# Substitution by substitution: a minibinder for a thioredoxin domain protein

The target is a thioredoxin domain-containing protein from Planctomycetia, possibly one domain of it: MSEPTREAVDQMQGPVVLEFGATWCPHCQGIQSDMASQLAKHPNVQHVRVEDGKGKPLGRSFRVKLWPTLVFLNNGAVVNQLVRPASDEIAKGFAELTTGGNPSSETISTNRAE

The starting design is a 94-residue minibinder: GSEISIEEFLRIFRERMKERVEEYKDRKDEETKKELMEFMFEFMDKAFEILLKKLGLSEDNLDDADFSDIRDEMEENGLPDVFKDFFKEVLGDS

Structure prediction before any mutation:
């Protein structure tokens, strides 16, 4: 599955979540149940899984450093970006994306590292 | 803290991971599976930290070339295959 260009992502309409990671990464495997649950609750959100790595510019354009990283967009505008999110942060990210409210903050997740 | 090589870390991990996989296979319950996944998270985080130190990098200063170097080190040391092997034992074929 080829990676979309940044231009293509910027032109996507409606709510989108980009999921950056790698299939071998245990943290990426660890969020799959939460992602499936949230996508079922929010069927209008378009989900794009992006295999990140060497020679892959899309993650760099969103400054992705750690996996998984979720980038939430509405009509091409970034409304939230979550790094290694906990379950409650994933749920909040989807809820905020679909309410149409103001994106209020950047979140760097370390909550589940305790 | 003390520093160890990625090679020594992998040896220790494999020994401890075998024990946890056997416990999961014996009990086959969600709590033991959750504990096994959490152990894998800790292993990945520590391996990442070891490789960053080896390359003289920090998380706040990674660019595309730095990320490529970390990925090359992970592949050179067999991390993807280690995780895939354990996922097969715990989760079955994907």
């Amino acid at each position: 599955m080829s990676e979309p260009t940044r231009e293509a992502v910027d032109q996507m309409q409606g709510p989108v979540v980009l999921e950056f990671g790698a299939t071998w990464c245990p943290h990426c495997q660890g969020i799959q149940s939460d992602m499936a649950s949230q996508l079922a609750k929010h069927p209008n959100v378009q989900h794009v899984r992006v295999e990140d790595g060497k020679g892959k510019p899309l993650g760099r354009s969103f400054r992705v450093k750690l996996w998984p990283t979720l980038v939430f967009l509405n009509n091409g505008a970034v409304v939230n970006q979550l790094v290694r999110p906990a379950s409650d942060e994933i749920a909040k990210g989807f809820a905020e994306l679909t309410t149409g409210g103001n994106p209020s903050s950047e979140t760097i997740s370390t909550n589940r590292a305790e | 803290g003390s520093e160890i090589s990625i090679e020594e870390f992998l040896r220790i991990f494999r020994e401890r991971m075998k024990e946890r996989v056997e416990e999961y296979k014996d009990r086959k319950d969600e709590e033991t599976k959750k504990e096994l996944m959490e152990f894998m998270f800790e292993f990945m985080d520590k391996a990442f930290e070891i490789l960053l130190k080896k390359l003289g990098l920090s998380e706040d200063n990674l660019d595309d070339a730095d990320f490529s170097d970390i990925r090359d080190e992970m592949e050179e040391n067999g991390l993807p295959d280690v995780f895939k092997d354990f996922f097969k034992e715990v989760l079955g074929d994907s």

The site spans the target's Trp24, Pro26 and His27, loop residues around Lys54 and from Arg63 to Trp67, and the arginines at 60 and 84. The binder meets it with its second, third and fourth helices. Every structure and binding outcome here is computed, not measured.

Each variant is built on the running best and compared with it, beginning with the starting design.

## Pro80Trp

Does the Pro80Trp variant hold the target more tightly?

Prediction: Seemingly not; its grip loosens sharply. Pro80, in the binder's fourth helix, rests against the target's Trp24. With tryptophan there, the complex has no reliable modelled arrangement. A bulky double ring may not fit where compact proline does.

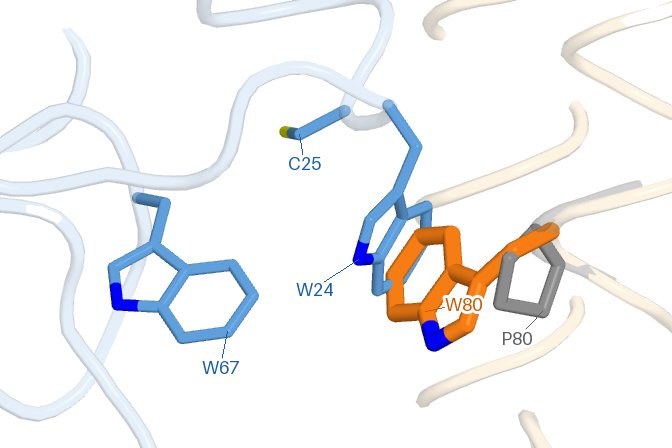
Pro80Trp overlaid on the earlier pose near Trp24, Cys25 and Trp67, with the old side chain gray, the new one orange and target residues blue. Dashes in these pictures mark polar contacts in a single prediction; the discussion ignores those that don't recur across predictions.

## Asp45Val/Asp64Asn

Would Asp45Val/Asp64Asn count as affinity maturation?

Prediction: No, it erodes affinity badly. Asp45, in the binder's second helix, hydrogen-bonds to the target's His27 and forms a salt bridge with Arg84. Asp64, in the third helix, pairs with the target's Arg60. Both negative charges disappear and the binder's placement becomes uncertain, though neither substitution can be blamed separately.

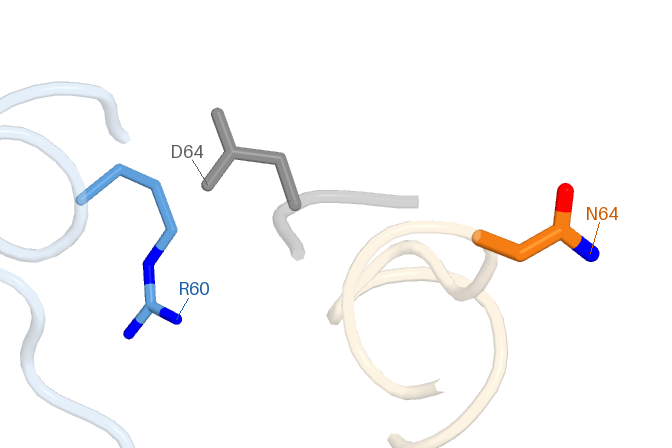
Asp64Asn overlaid on the earlier pose beside the target's Arg60.

## Phe83Trp/Phe87Leu

With Phe83Trp/Phe87Leu, would the binder hold on more firmly?

Prediction: No, far less firmly. These fourth-helix phenylalanines both touch the target's Pro26, with Phe83 also reaching Trp24 and Phe87 reaching Gln29. The variant finds no dependable docking position. Both replacements are hydrophobic, which suggests that shape matters here too.

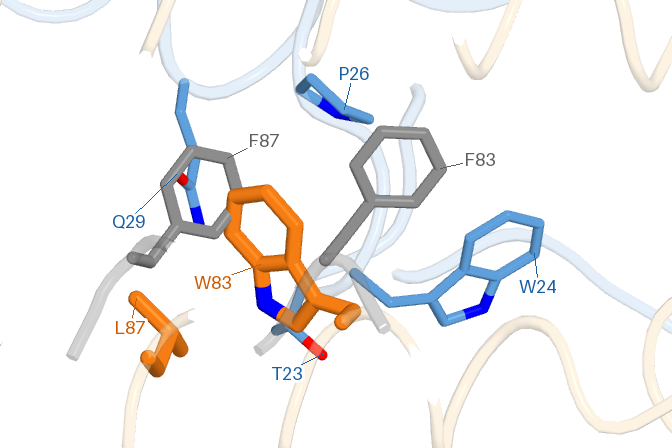
Phe83Trp/Phe87Leu with the target's Thr23, Trp24, Pro26 and Gln29.

## Asp64Glu/Phe87Arg

Which way does binding move with Asp64Glu/Phe87Arg?

Prediction: Nowhere; it stays about flat. The binder's Glu64 still touches the target's Arg60 but lacks the salt bridge. Arg87 gives up the target's Pro26, keeps Gln29 and hydrogen-bonds to the backbone of Thr23. Gains and losses may cancel, and the running best is unchanged.

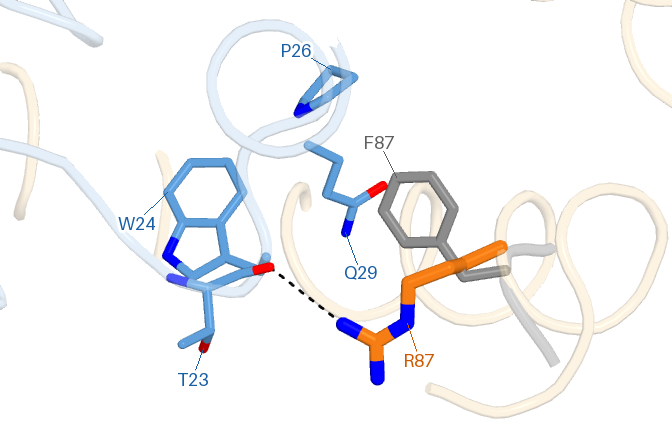
Phe87Arg with the target's Thr23, Trp24, Pro26 and Gln29.

## Asp45Thr

Consider Asp45Thr. Does it raise, lower or preserve binding?

Prediction: It lowers it greatly. This variant isolates binder position 45, and that one substitution leaves the complex without a credible pose. Threonine can hydrogen-bond, but it is neutral and branched. The aspartate's carboxylate, serving both His27 and Arg84 on the target, looks hard to replace.

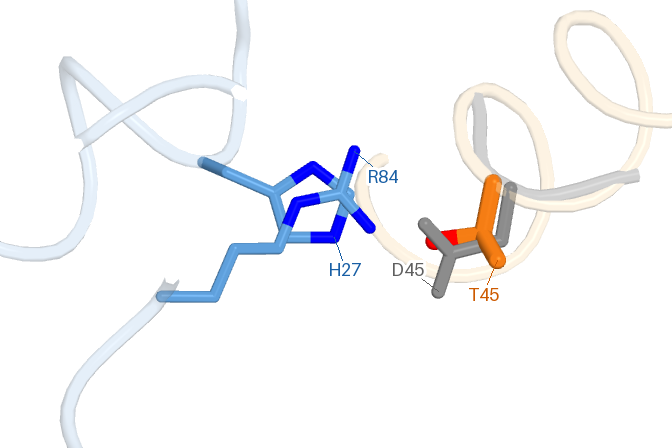
Asp45Thr overlaid on the earlier pose near the target's His27 and Arg84.

## Asp45Leu/Phe67Gln

Does Asp45Leu/Phe67Gln tighten the binder's grip?

Prediction: Seemingly not; it loosens considerably. Leucine cannot make Asp45's polar bonds, while glutamine removes the third-helix ring that leans on the target's Trp67. No trustworthy pose emerges. Losing Asp45 could explain this by itself, so we learn little about binder position 67.

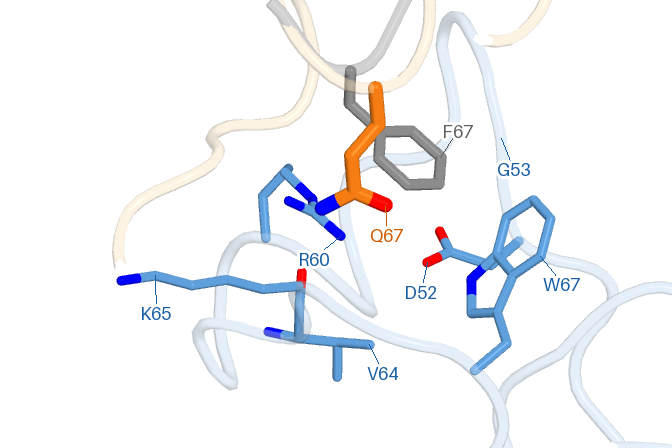
Phe67Gln overlaid on the earlier pose among the target's Asp52, Gly53, Arg60, Val64, Lys65 and Trp67.

## Phe67Met/Pro80Ile

Is Phe67Met/Pro80Ile an affinity-maturing change?

Prediction: No, it erodes affinity. The original residues each touch a target tryptophan, Phe67 against Trp67 and Pro80 against Trp24. Both replacements remain nonpolar, yet the binder's position is unresolved, leaving no new contacts to show which is responsible.

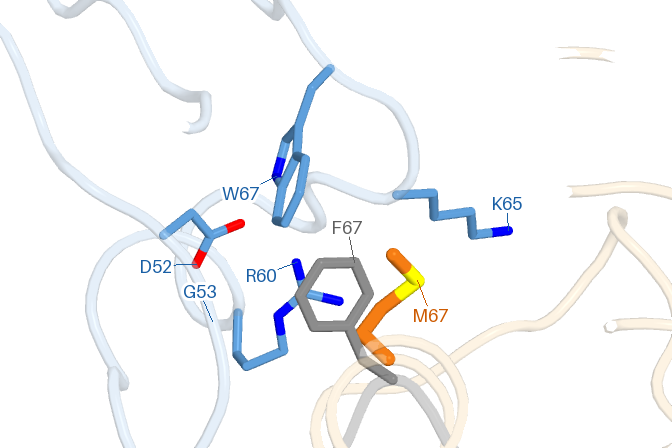
Phe67Met overlaid on the earlier pose near the target's Asp52, Gly53, Arg60, Lys65 and Trp67.

## Phe67Val/Asp85Ser

Would Phe67Val/Asp85Ser give a firmer hold?

Prediction: Yes, a firmer one. The smaller Val67 sits against the target's Lys65 instead of Trp67. The binder's Arg71, which began with a hydrogen bond to the backbone of the target's Asp52, gains a salt bridge to that residue. Perhaps removing the ring lets the third helix settle differently.

Binder position 85, in the fourth helix, has no lasting target contact before or after, but an indirect contribution remains possible. Both substitutions enter the running best.

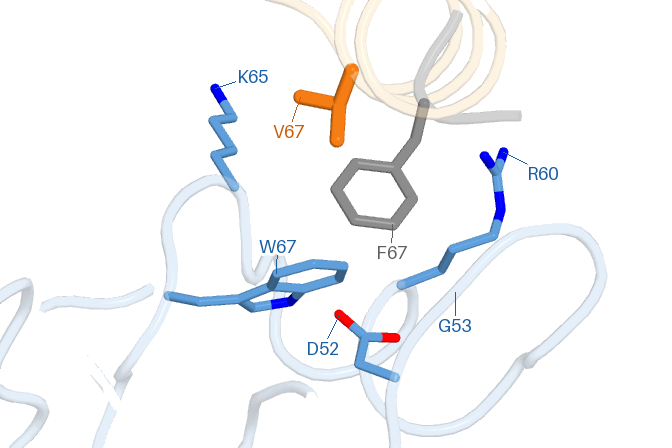
Phe67Val with the target's Asp52, Gly53, Arg60, Lys65 and Trp67.

## Asp45Pro/Asp64Ala

In which direction does Asp45Pro/Asp64Ala move binding?

Prediction: Steeply downward. The binder loses the carboxylate that engages the target's His27 and Arg84, and the side chain touching Arg60 shrinks to a methyl group. Proline may also distort the second helix. As with the earlier replacements of Asp45, no convincing pose remains.

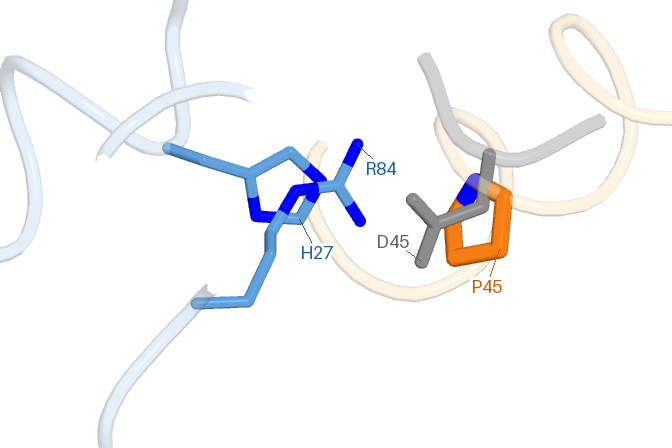
Asp45Pro overlaid on the earlier pose near the target's His27 and Arg84.

## Val67Met/Asp72Arg

Take Val67Met/Asp72Arg. Is binding raised, lowered or preserved?

Prediction: Lowered. Met67 keeps valine's contact with the target's Lys65. Further along the third helix, Asp72 forms a salt bridge with the target's Lys54, whereas Arg72 makes no persistent contact. Putting a positive charge near lysine is a plausible cause, though methionine may share the blame.

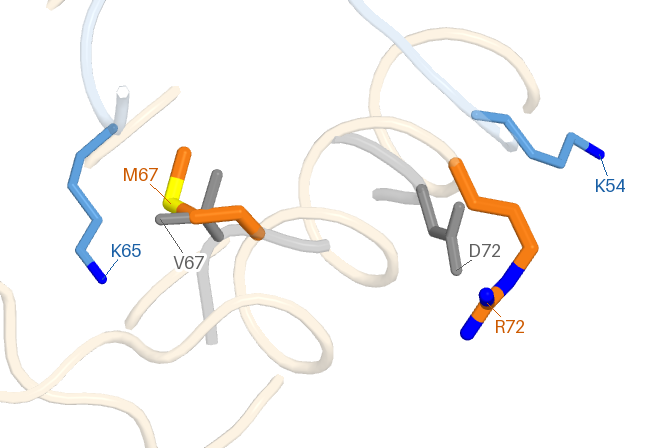
Val67Met/Asp72Arg with the target's Lys54 and Lys65.

## Asp64Pro/Arg71Tyr

Does the Asp64Pro/Arg71Tyr variant cling more tightly?

Prediction: Seemingly yes, by a wide margin. Pro64 trades the target's Arg60 for Arg63 and Lys65. Tyr71 surrenders the salt bridge to the target's Asp52, but lies against both Leu66 and Trp67 and hydrogen-bonds to Trp67's backbone.

Tyrosine suits such a spot, offering a ring for nonpolar neighbors and a hydroxyl for a polar partner. Proline may steady the start of the third helix. Their contributions cannot be separated, and both join the running best.

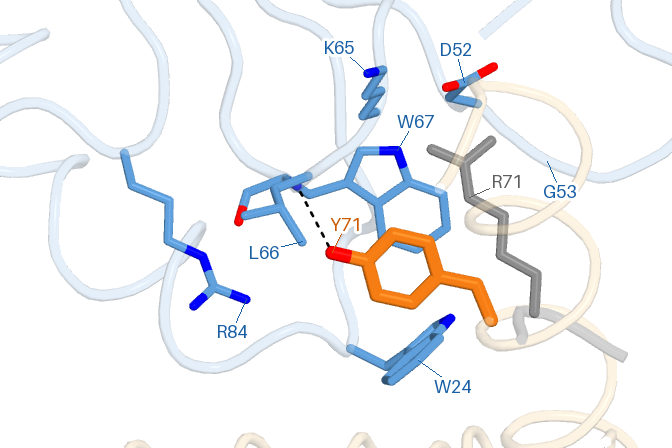
Arg71Tyr with the target's Trp24, Asp52, Gly53, Lys65, Leu66, Trp67 and Arg84.

## Pro80Tyr

Would Pro80Tyr mature the binder's affinity?

Prediction: No, it erodes it severely. Tyr80 still touches the target's Trp24, but the binder's Tyr71 loses contact with the target's Leu66. Accommodating the ring may shift the binder enough to disturb packing elsewhere. Both large aromatics tried here fare much worse than proline.

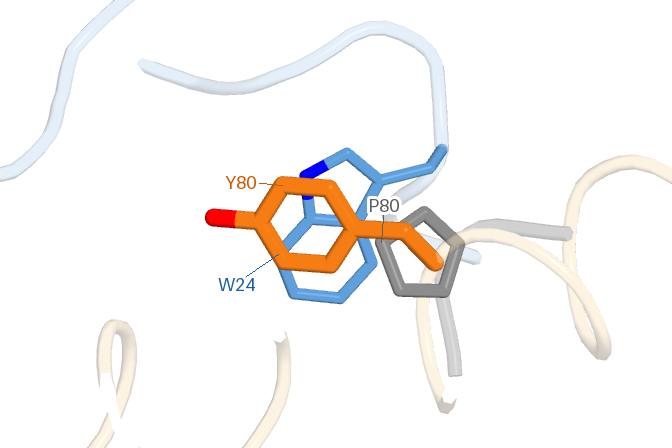
Pro80Tyr beside the target's Trp24.

## Ser68Ala

With Ser68Ala, would the target be held more firmly?

Prediction: Yes, more firmly. Ser68, in the binder's third helix, only grazes the target's Gly53, Lys54 and Arg60. Ala68 settles against Lys54, whose salt bridge switches from the binder's Asp72 to Asp69. Alanine favors helices, and its methyl group may suit the hydrocarbon stretch of lysine. This variant becomes the running best.

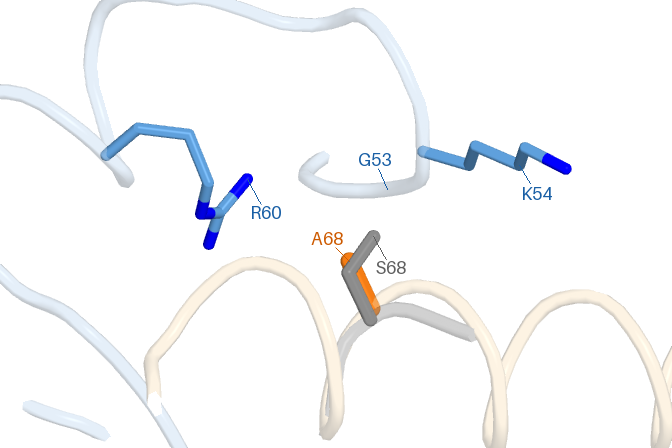
Ser68Ala with the target's Gly53, Lys54 and Arg60.

## Asp69Glu/Asp72Glu

Where does binding go with Asp69Glu/Asp72Glu?

Prediction: Nowhere much; it stays level. The binder's Glu69 retains the salt bridge to the target's Lys54 and adds some packing, while Glu72 touches that lysine as aspartate does. A flexible lysine can probably accommodate either length of acid. The running best keeps its aspartates.

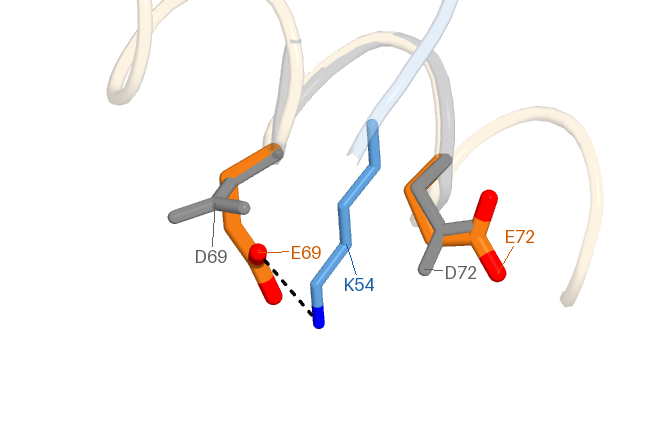
Asp69Glu/Asp72Glu around the target's Lys54.

## Phe41Ile/Val67Met

Consider Phe41Ile/Val67Met. Does it raise, lower or preserve binding?

Prediction: It lowers it substantially. Phe41, in the binder's second helix, spans the target's Pro26, His27 and Gly30; isoleucine no longer reaches Gly30. Met67 keeps valine's contacts with the target's Lys65 and Leu66. Elsewhere, Pro64 picks up the target's Arg60, but Tyr71 loses Leu66. Reduced coverage at position 41, crowding at 67, or both could be responsible.

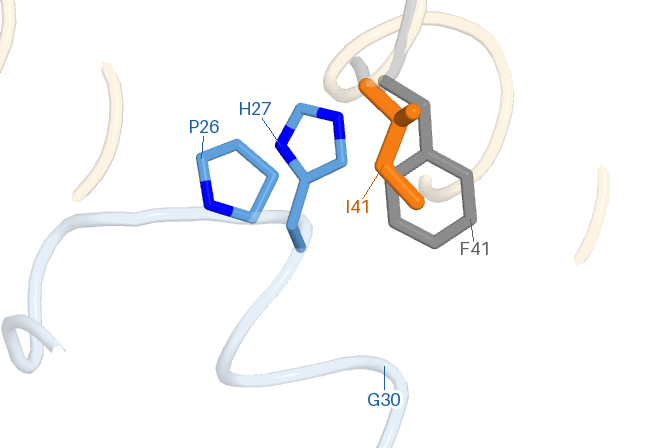
Phe41Ile with the target's Pro26, His27 and Gly30.

## Pro64Glu/Pro80Val

Does Pro64Glu/Pro80Val strengthen the grip?

Prediction: Seemingly not; it weakens dramatically. Glu64 leaves the target's Lys65, touches Arg60 and forms a salt bridge with Arg63. Val80 stays against the target's Trp24, although the binder's Glu75 loses that contact, and Phe87 gains one with the target's Cys25.

These exchanges do not readily explain so large a drop. The rigidity of one or both prolines may matter more than the added salt bridge.

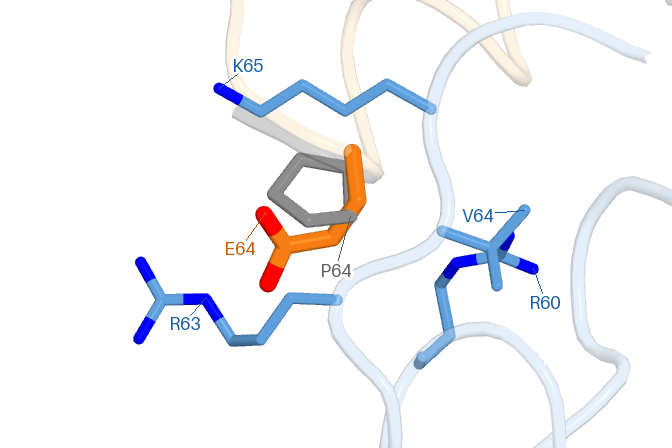
Pro64Glu with the target's Arg60, Arg63, Val64 and Lys65.

## The resulting design

The overall best is the Ser68Ala variant, carrying Asp64Pro/Phe67Val/Ser68Ala/Arg71Tyr/Asp85Ser. It is predicted to bind far better than the starting design, with a confidently modelled interface.

Its sequence: GSEISIEEFLRIFRERMKERVEEYKDRKDEETKKELMEFMFEFMDKAFEILLKKLGLSEDNLDPADVADIYDEMEENGLPDVFKSFFKEVLGDS

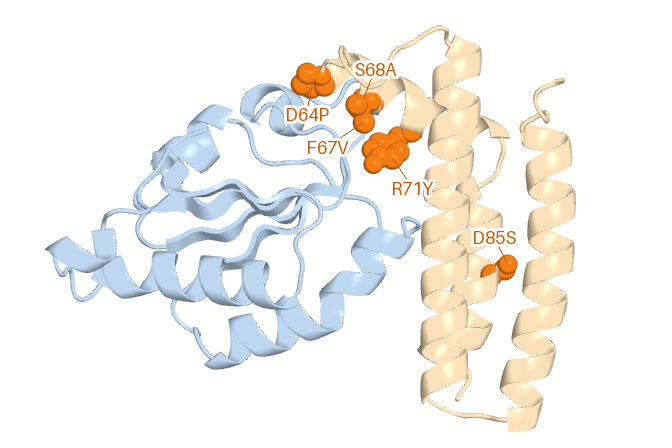
The whole final complex, with the target pale blue, the binder pale orange and side chains that differ from the start as orange spheres.

## What this target wants

The predictions favor a hydrophobic cover over the target's Trp24 and Pro26, supplied by the binder's Met40, Phe41, Met44, Met74, Pro80, Phe83 and Phe87. Position 80 does best as proline, while 87 tolerates arginine, at least alongside Asp64Glu. Next to this cover, they favor aspartate at 45, facing the target's His27 and Arg84.

Along the target's Arg63 to Trp67 loop, the preferred binder combination is rigid Pro64, compact Val67 and aromatic Tyr71, each introduced as part of a pair. By the target's Lys54, the predictions favor alanine at 68 and acids of either length at 69 and 72.

They argue most directly against losing Asp45 or putting a large aromatic at 80. Methionine at 67, arginine at 72, isoleucine at 41 and the Phe83Trp/Phe87Leu pair also look unfavorable, although none of those substitutions is tested alone.